# Shaping a miniprotein against a flagellar operon protein

Consider a phenylalanine, one residue from the end of its chain, in a strand that offers both greasy side chains and backbone hydrogen bonds. It belongs to our target, a flagellar operon protein from Desulfuromonas, or possibly one domain of it.

The target: MATPAVRHAAKDVGTIRFSAHSRQRMLKRGVQFSAGQLARIEEALITLQHKGSRTSVVMVDGAALVVSVPQATVVTVVDQAGLRDQVFTNIDSAVFA

Our 89-residue starting binder: MKRRLTIRERVRMSFRQLLSFLFELGKLGLRIEITFNNGNAFDPDDPDDPDKPQPVDFTIVVEGPPSQARRRDRRIRRRIRRILRRAAQ

Computed backbone of the complex, before any changes:
Amino acid sequence: MATPAVRHAAKDVGTIRFSAHSRQRMLKRGVQFSAGQLARIEEALITLQHKGSRTSVVMVDGAALVVSVPQATVVTVVDQAGLRDQVFTNIDSAVFA
Amino acid sequence: MKRRLTIRERVRMSFRQLLSFLFELGKLGLRIEITFNNGNAFDPDDPDDPDKPQPVDFTIVVEGPPSQARRRDRRIRRRIRRILRRAAQ
Repeated sequence: MATPAVRHAAKDVGTIRFSAHSRQRMLKRGVQFSAGQLARIEEALITLQHKGSRTSVVMVDGAALVVSVPQATVVTVVDQAGLRDQVFTNIDSAVFA
Repeated sequence: MKRRLTIRERVRMSFRQLLSFLFELGKLGLRIEITFNNGNAFDPDDPDDPDKPQPVDFTIVVEGPPSQARRRDRRIRRRIRRILRRAAQ
């Protein structure tokens, strides 16, 4: 028997993951997200999931996150200074966290 | 109940210009959502050039406090359009 689960708002919020590529970009650029920023990003993910978005840009303070919504995964992190080698297709939305 | 201001725009801009626009919008401190009406912002047929302008057709939704006046809406619309024009230059 599966344990009866009380649904919790935090469990209904997709826990966002960071791909290996995005983590490498964050290290290279010195980008870290506070717990508060991560909470805002995860709230944005819920909004995107309800809209049925697939690939979205999430703006959080000084960073742009390219997010695969069905995978709940940050695919890469971009700032204006670092946009030399990156091309993104099929972006259907943007949200500001 | 919250008010929603909707702005629809068609412009030509590169991905780099789009990011510039998004960063400037973020400074406004407004609750904004953007939908790209043509299914995606950027054409997969030429994915390697972030500086190539492409047609972008999008809807910007700005949510505001319930006590909005039409005058404030006009100012927000003008400010967002100005930011768009600067980014698309």

All structures here are models, so every effect on binding is a prediction rather than a measurement.

That phenylalanine is target Phe96. The binder lays its first helix across the hydrophobic surface around it and pairs its second strand with the target's last. Substitutions are always in the binder, and each mutant is built on and compared with the reference, our best design so far.

## Arg16Ile + Leu22Val

In the helix, Arg16 hydrogen-bonds to the backbone of target Leu83, while Leu22 rests against target Val57, Met59, Ala94 and Phe96. One would expect this mutant to bind far more weakly. The model cannot place it reliably, so contacts explain nothing, though β-branched residues generally suit helices poorly.

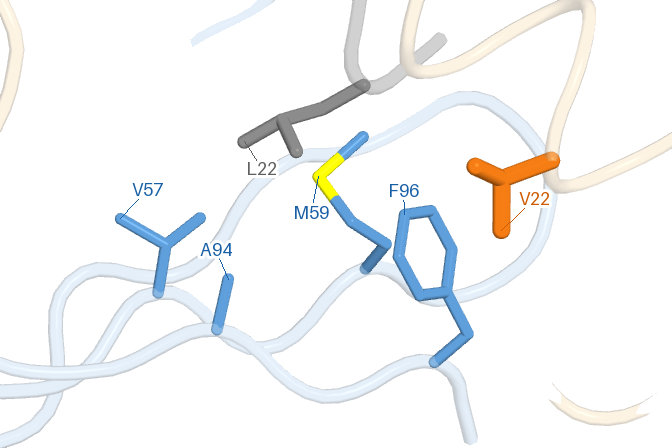
Leu22Val laid onto the earlier pose, with the old side chain gray, the new orange, and target Val57, Met59, Ala94 and Phe96 blue. These views use one predicted model apiece and draw its polar contacts as dashes; the text goes by what most predictions agree on, which may be fewer bonds.

## Ile32Met

Ile32, in the pairing strand, leans on target Phe96. Predicted affinity goes up sharply, and this becomes the reference. Methionine keeps the contact and adds a backbone hydrogen bond to Phe96, while binder Thr35 gains a bond to target Lys51. The unbranched side chain may let the strands settle together.

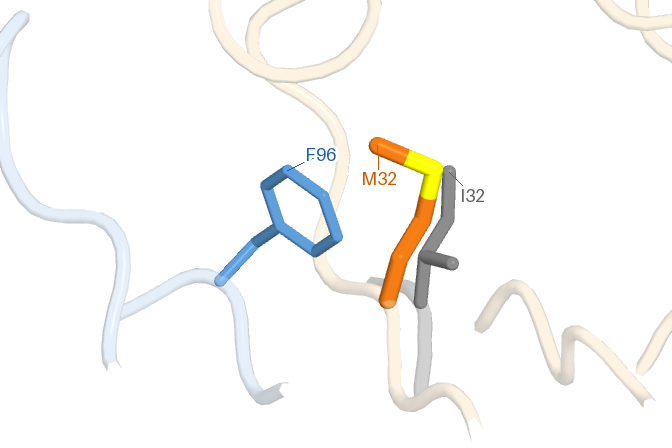
Ile32Met beside target Phe96.

## Ser20Gly + Leu22Ala + Pro47Val

Leu22 fills its hydrophobic patch, while Ser20 and the loop's Pro47 graze target Leu83 and Val87, respectively. Relative to the reference, the modelled interaction is much weaker. Ala22 reaches only target Met59, and the other two make no lasting contact. I suspect the lost packing, although glycine may also loosen the helix.

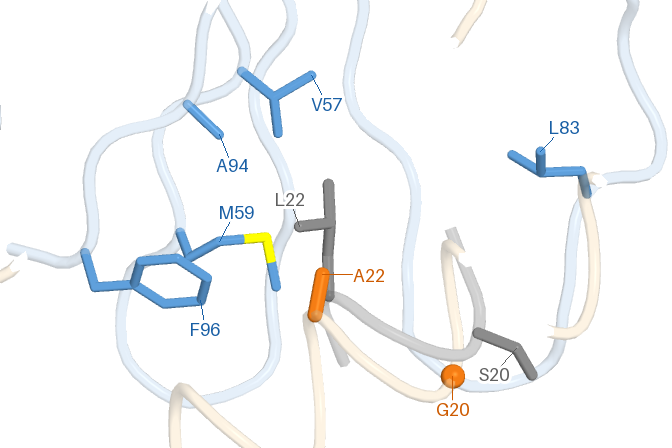
Leu22Ala and Ser20Gly with target Val57, Met59, Leu83, Ala94 and Phe96.

## Phe23Ile + Phe36Tyr + Asp49Leu

The helix's Phe23 fills a pocket lined by target Met59, Gly62, Ala63, Ala64, Asp79, Gln80 and Leu83. The strand's Phe36 covers target Ile91, Asp92 and Ser93, and the loop's Asp49 brushes target Val87. My read of the prediction: probably a large loss. Tyr36 keeps its contacts and Leu49 has no steady partner, but Ile23 retains only target Gln80, making the vacated pocket a suspect.

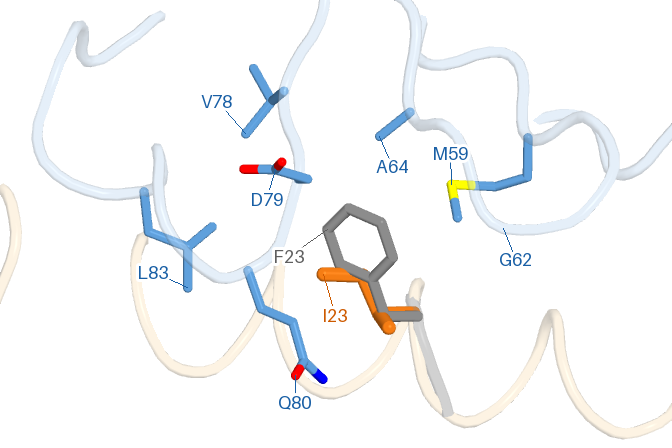
Phe23Ile with target Met59, Gly62, Ala64, Gln80 and Leu83.

## Leu25Gln + Met32Phe

From helix and strand, Leu25 and Met32 both press against target Phe96. We would expect this mutant to bind much more weakly. No trustworthy pose emerges, so I can only guess that a polar amide or a rigid ring disturbs that cluster.

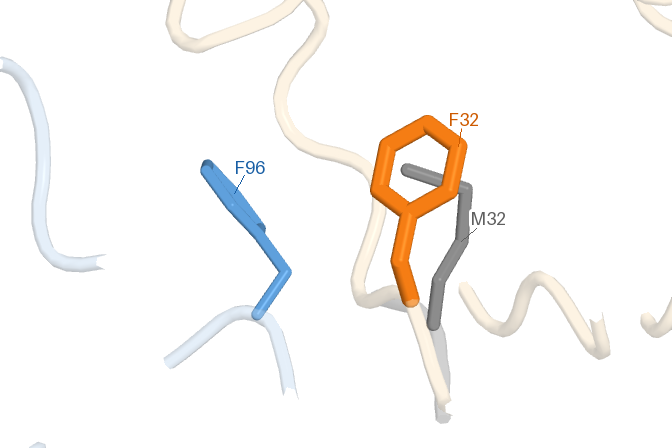
Met32Phe beside target Phe96.

## Phe23Asn

Now we change only Phe23, in its pocket between target Met59 and Gln80. Predicted affinity goes down. Asparagine just skims target Met59 and Gly62, and binder Met32 loses its backbone bond. A small polar group apparently cannot replace the ring's broad surface.

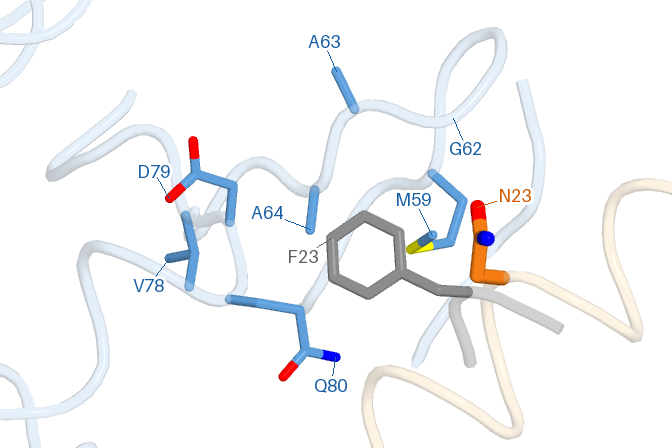
Phe23Asn with target Met59, Gly62, Ala63, Ala64 and Gln80.

## Phe15Leu + Gly26Ser + Pro50Ala

In the helix, Phe15 meets target Val87, Phe88 and Ile91, and Gly26 grazes target Phe96. The loop's Pro50 touches target Val87. The modelled interaction comes out neither stronger nor weaker. Leu15 keeps only target Phe88, Ser26 meets target Met59 and Phe96, and Ala50 finds target Gln86. Gains and losses may cancel.

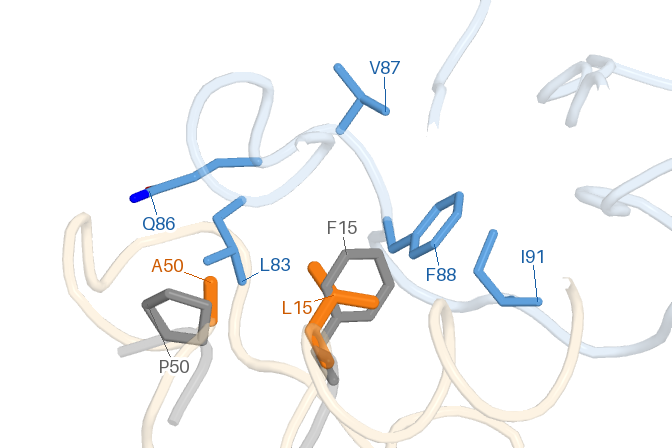
Phe15Leu and Pro50Ala with target Gln86, Val87, Phe88 and Ile91.

## Arg4Lys

Arg4, in the first strand, has no lasting target contact. My read: probably no real difference in predicted affinity. Lysine also stays clear and preserves the charge, though binder Phe42 picks up a backbone bond to target Asn90.

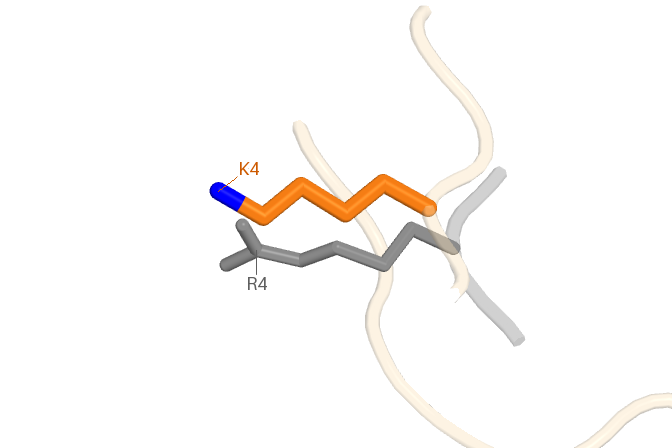
Arg4Lys, with no target residue close enough to draw.

## Leu19Met + Ser20Glu + Gly26Glu

Along the helix, Leu19 rests on target Leu83, Ser20 grazes it, and Gly26 skims target Phe96. One would expect this mutant to bind more tightly, and it becomes the reference. Met19 makes only light contacts and Glu20 no steady ones. Glu26 lies against target Met59, Asp61 and Phe96, hydrogen-bonding to the backbone of target Asp61 and Gly62. Those bonds may outweigh repulsion from Asp61, but no substitution is isolated.

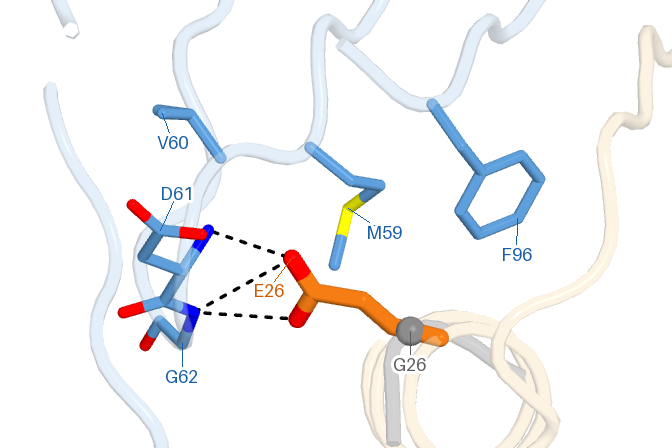
Gly26Glu with target Met59, Asp61, Gly62 and Phe96.

## Phe36Tyr

Phe36 covers target Ile91, Asp92 and Ser93, pairing backbones with Asp92. Predicted affinity falls. Tyrosine makes the same contacts, so they don't explain it; perhaps its hydroxyl is costly to bury.

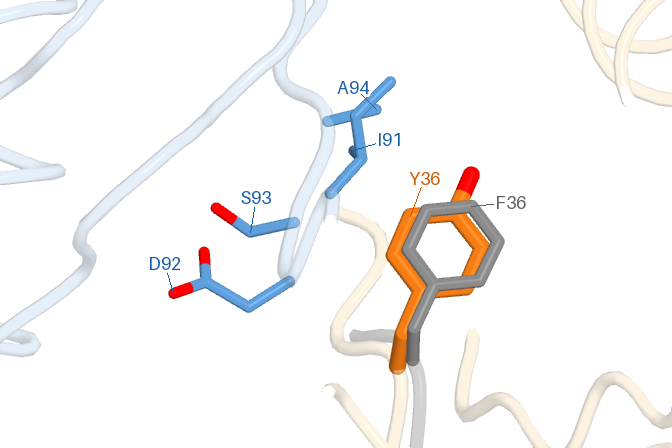
Phe36Tyr with target Ile91, Asp92 and Ser93.

## Glu26Trp + Pro50Trp

Glu26 bonds to the target's Asp61–Gly62 loop, while Pro50 brushes target Arg84. Relative to the reference, the computed interaction is much weaker. Trp26 touches that loop and target Phe96 without the hydrogen bonds, and Trp50 meets target Leu83 and Gln86. Bulk seems a poor trade for polar contacts, though either ring could be responsible.

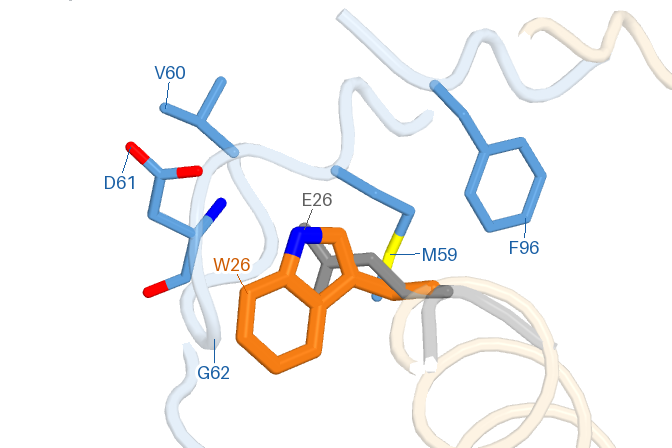
Glu26Trp with target Met59, Asp61, Gly62 and Phe96.

## Pro50Ile

Pro50, in the binder's loop, only just reaches target Arg84. My read of the prediction: probably no real change. Isoleucine settles against target Leu83, but this peripheral contact seems to add little.

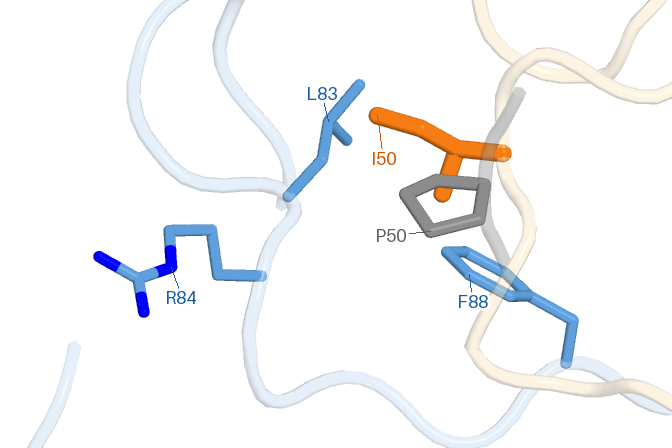
Pro50Ile with target Leu83, Arg84 and Phe88.

## Phe15Ala + Leu18Phe

Phe15 now touches target Gln86, Phe88 and Ile91; Leu18, a helical turn away, has no steady partner. We would expect tighter binding, and the pair enters the reference. Ala15 keeps target Phe88 while Phe18 takes over target Ile91. Binder Met19 also reaches target Phe88, and binder Arg16 and Glu20 hydrogen-bond to target Leu83 and Gln80, respectively. Moving the ring plausibly seats the helix better.

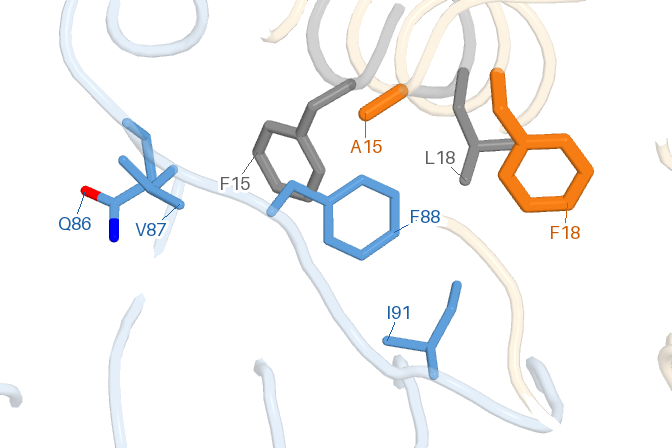
Phe15Ala and Leu18Phe with target Gln86, Phe88 and Ile91.

## Ala41Gln + Phe42Met + Pro44Gln

In the binder's loop, Ala41 and Phe42 pair backbones with the target's Asn90–Ile91 stretch, and Pro44 skims target Thr89 and Asn90. Predicted affinity stays about the same. Gln41 bonds to target Asn90, Met42 keeps the pairing, and Gln44 adds a backbone bond to target Phe88. Binder Phe36 and Asn40 lose some packing, so this looks like an even exchange.

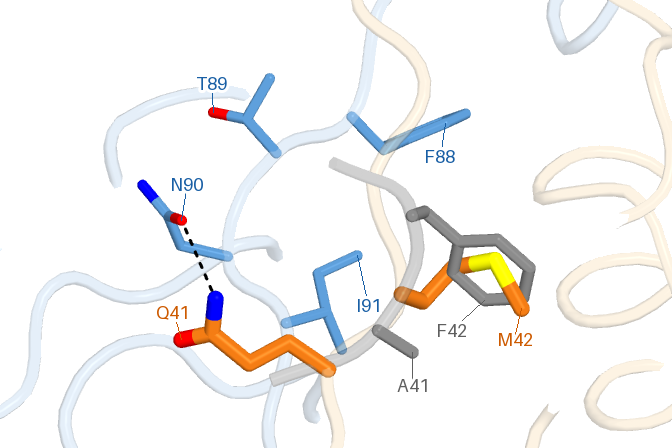
Phe42Met and Ala41Gln with target Phe88, Thr89, Asn90 and Ile91.

## Phe23Ala

Phe23 still spans the pocket from target Met59 to Leu83. Trimming it makes the modelled interaction weaker. Alanine scarcely reaches target Met59 and Gln80, and binder Arg16 and Glu20 lose their hydrogen bonds. The ring probably anchors this part of the helix.

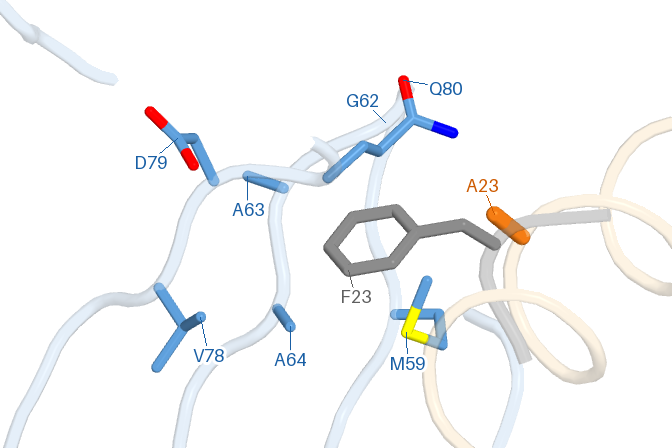
Phe23Ala with target Met59, Gly62, Ala64 and Gln80.

## Glu26His + Phe36His + Pro44Ile

Glu26 bonds to the backbone of target Val60, Asp61 and Gly62, Phe36 covers target Ile91 and Asp92, and Pro44 skims target Thr89 and Asn90. My read: probably a loss in predicted affinity. His26 keeps the bonds to target Asp61 and Gly62, and Ile44 meets target Phe88 and Thr89. His36 lets go of target Ile91, a plausible but unisolated cause.

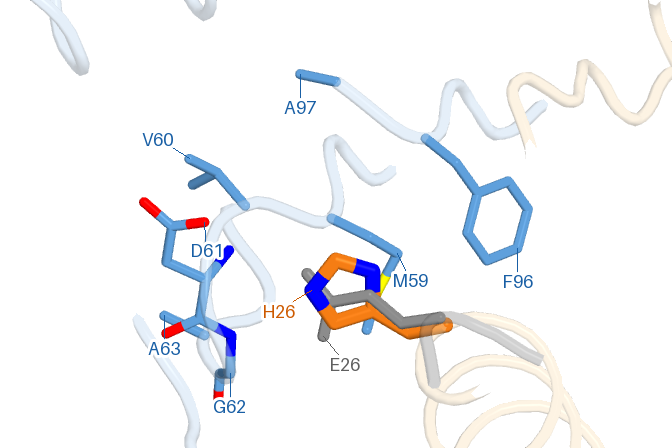
Glu26His with target Met59, Val60, Asp61, Gly62 and Phe96.

## Leu22Ile + Phe36Tyr

Leu22 sits among target Val57, Met59, Ala94 and Phe96, and Phe36 against target Ile91 and Asp92. One would expect this mutant to bind more weakly. Ile22 loses target Val57 and Ala94, suggesting shape matters. Tyr36 keeps its contacts but was unfavorable alone, so it could account for the drop.

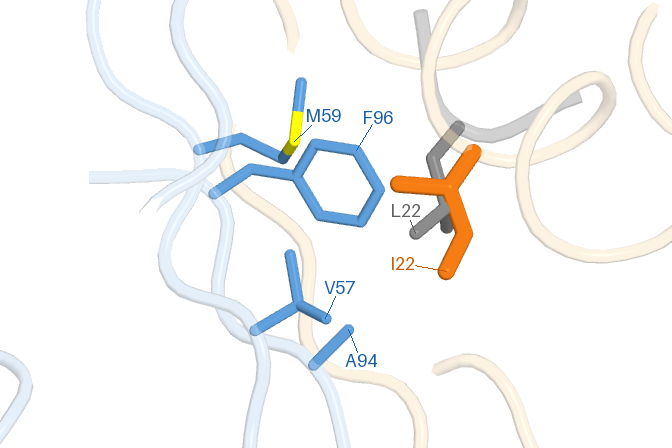
Leu22Ile with target Val57, Met59, Ala94 and Phe96.

## What this target wants

Our best design carries Phe15Ala + Leu18Phe + Leu19Met + Ser20Glu + Gly26Glu + Ile32Met. It has a confidently modelled interface and is predicted to bind far better than the start.

Its sequence: MKRRLTIRERVRMSARQFMEFLFELEKLGLRMEITFNNGNAFDPDDPDDPDKPQPVDFTIVVEGPPSQARRRDRRIRRRIRRILRRAAQ

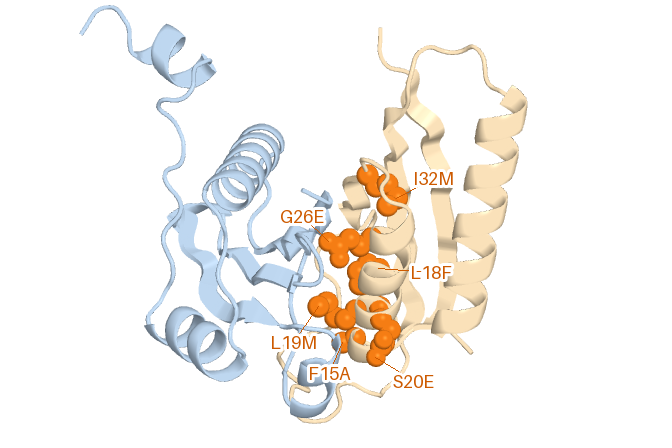
The final complex, with the target pale blue, the binder pale orange, and side chains that differ from the start as orange spheres.

The predictions favor a hydrophobic helix face beside a paired strand. The firmest evidence supports binder Phe23 in the pocket between target Met59 and Gln80, flexible Met32 against target Phe96, and Phe36 beside target Ile91.

Combined substitutions also favor keeping binder Leu22 and Leu25 around target Phe96, and moving the ring from position 15 to 18. Binder Met19 adds packing, while Arg16, Glu20 and Glu26 supply hydrogen bonds around the rim. Binder positions 4 and 50 and the loop around 42 seem more tolerant.

The models argue against shrinking binder position 23 or adding a hydroxyl at 36 and, less directly, against shortening or β-branching position 22 or placing tryptophans at 26 and 50.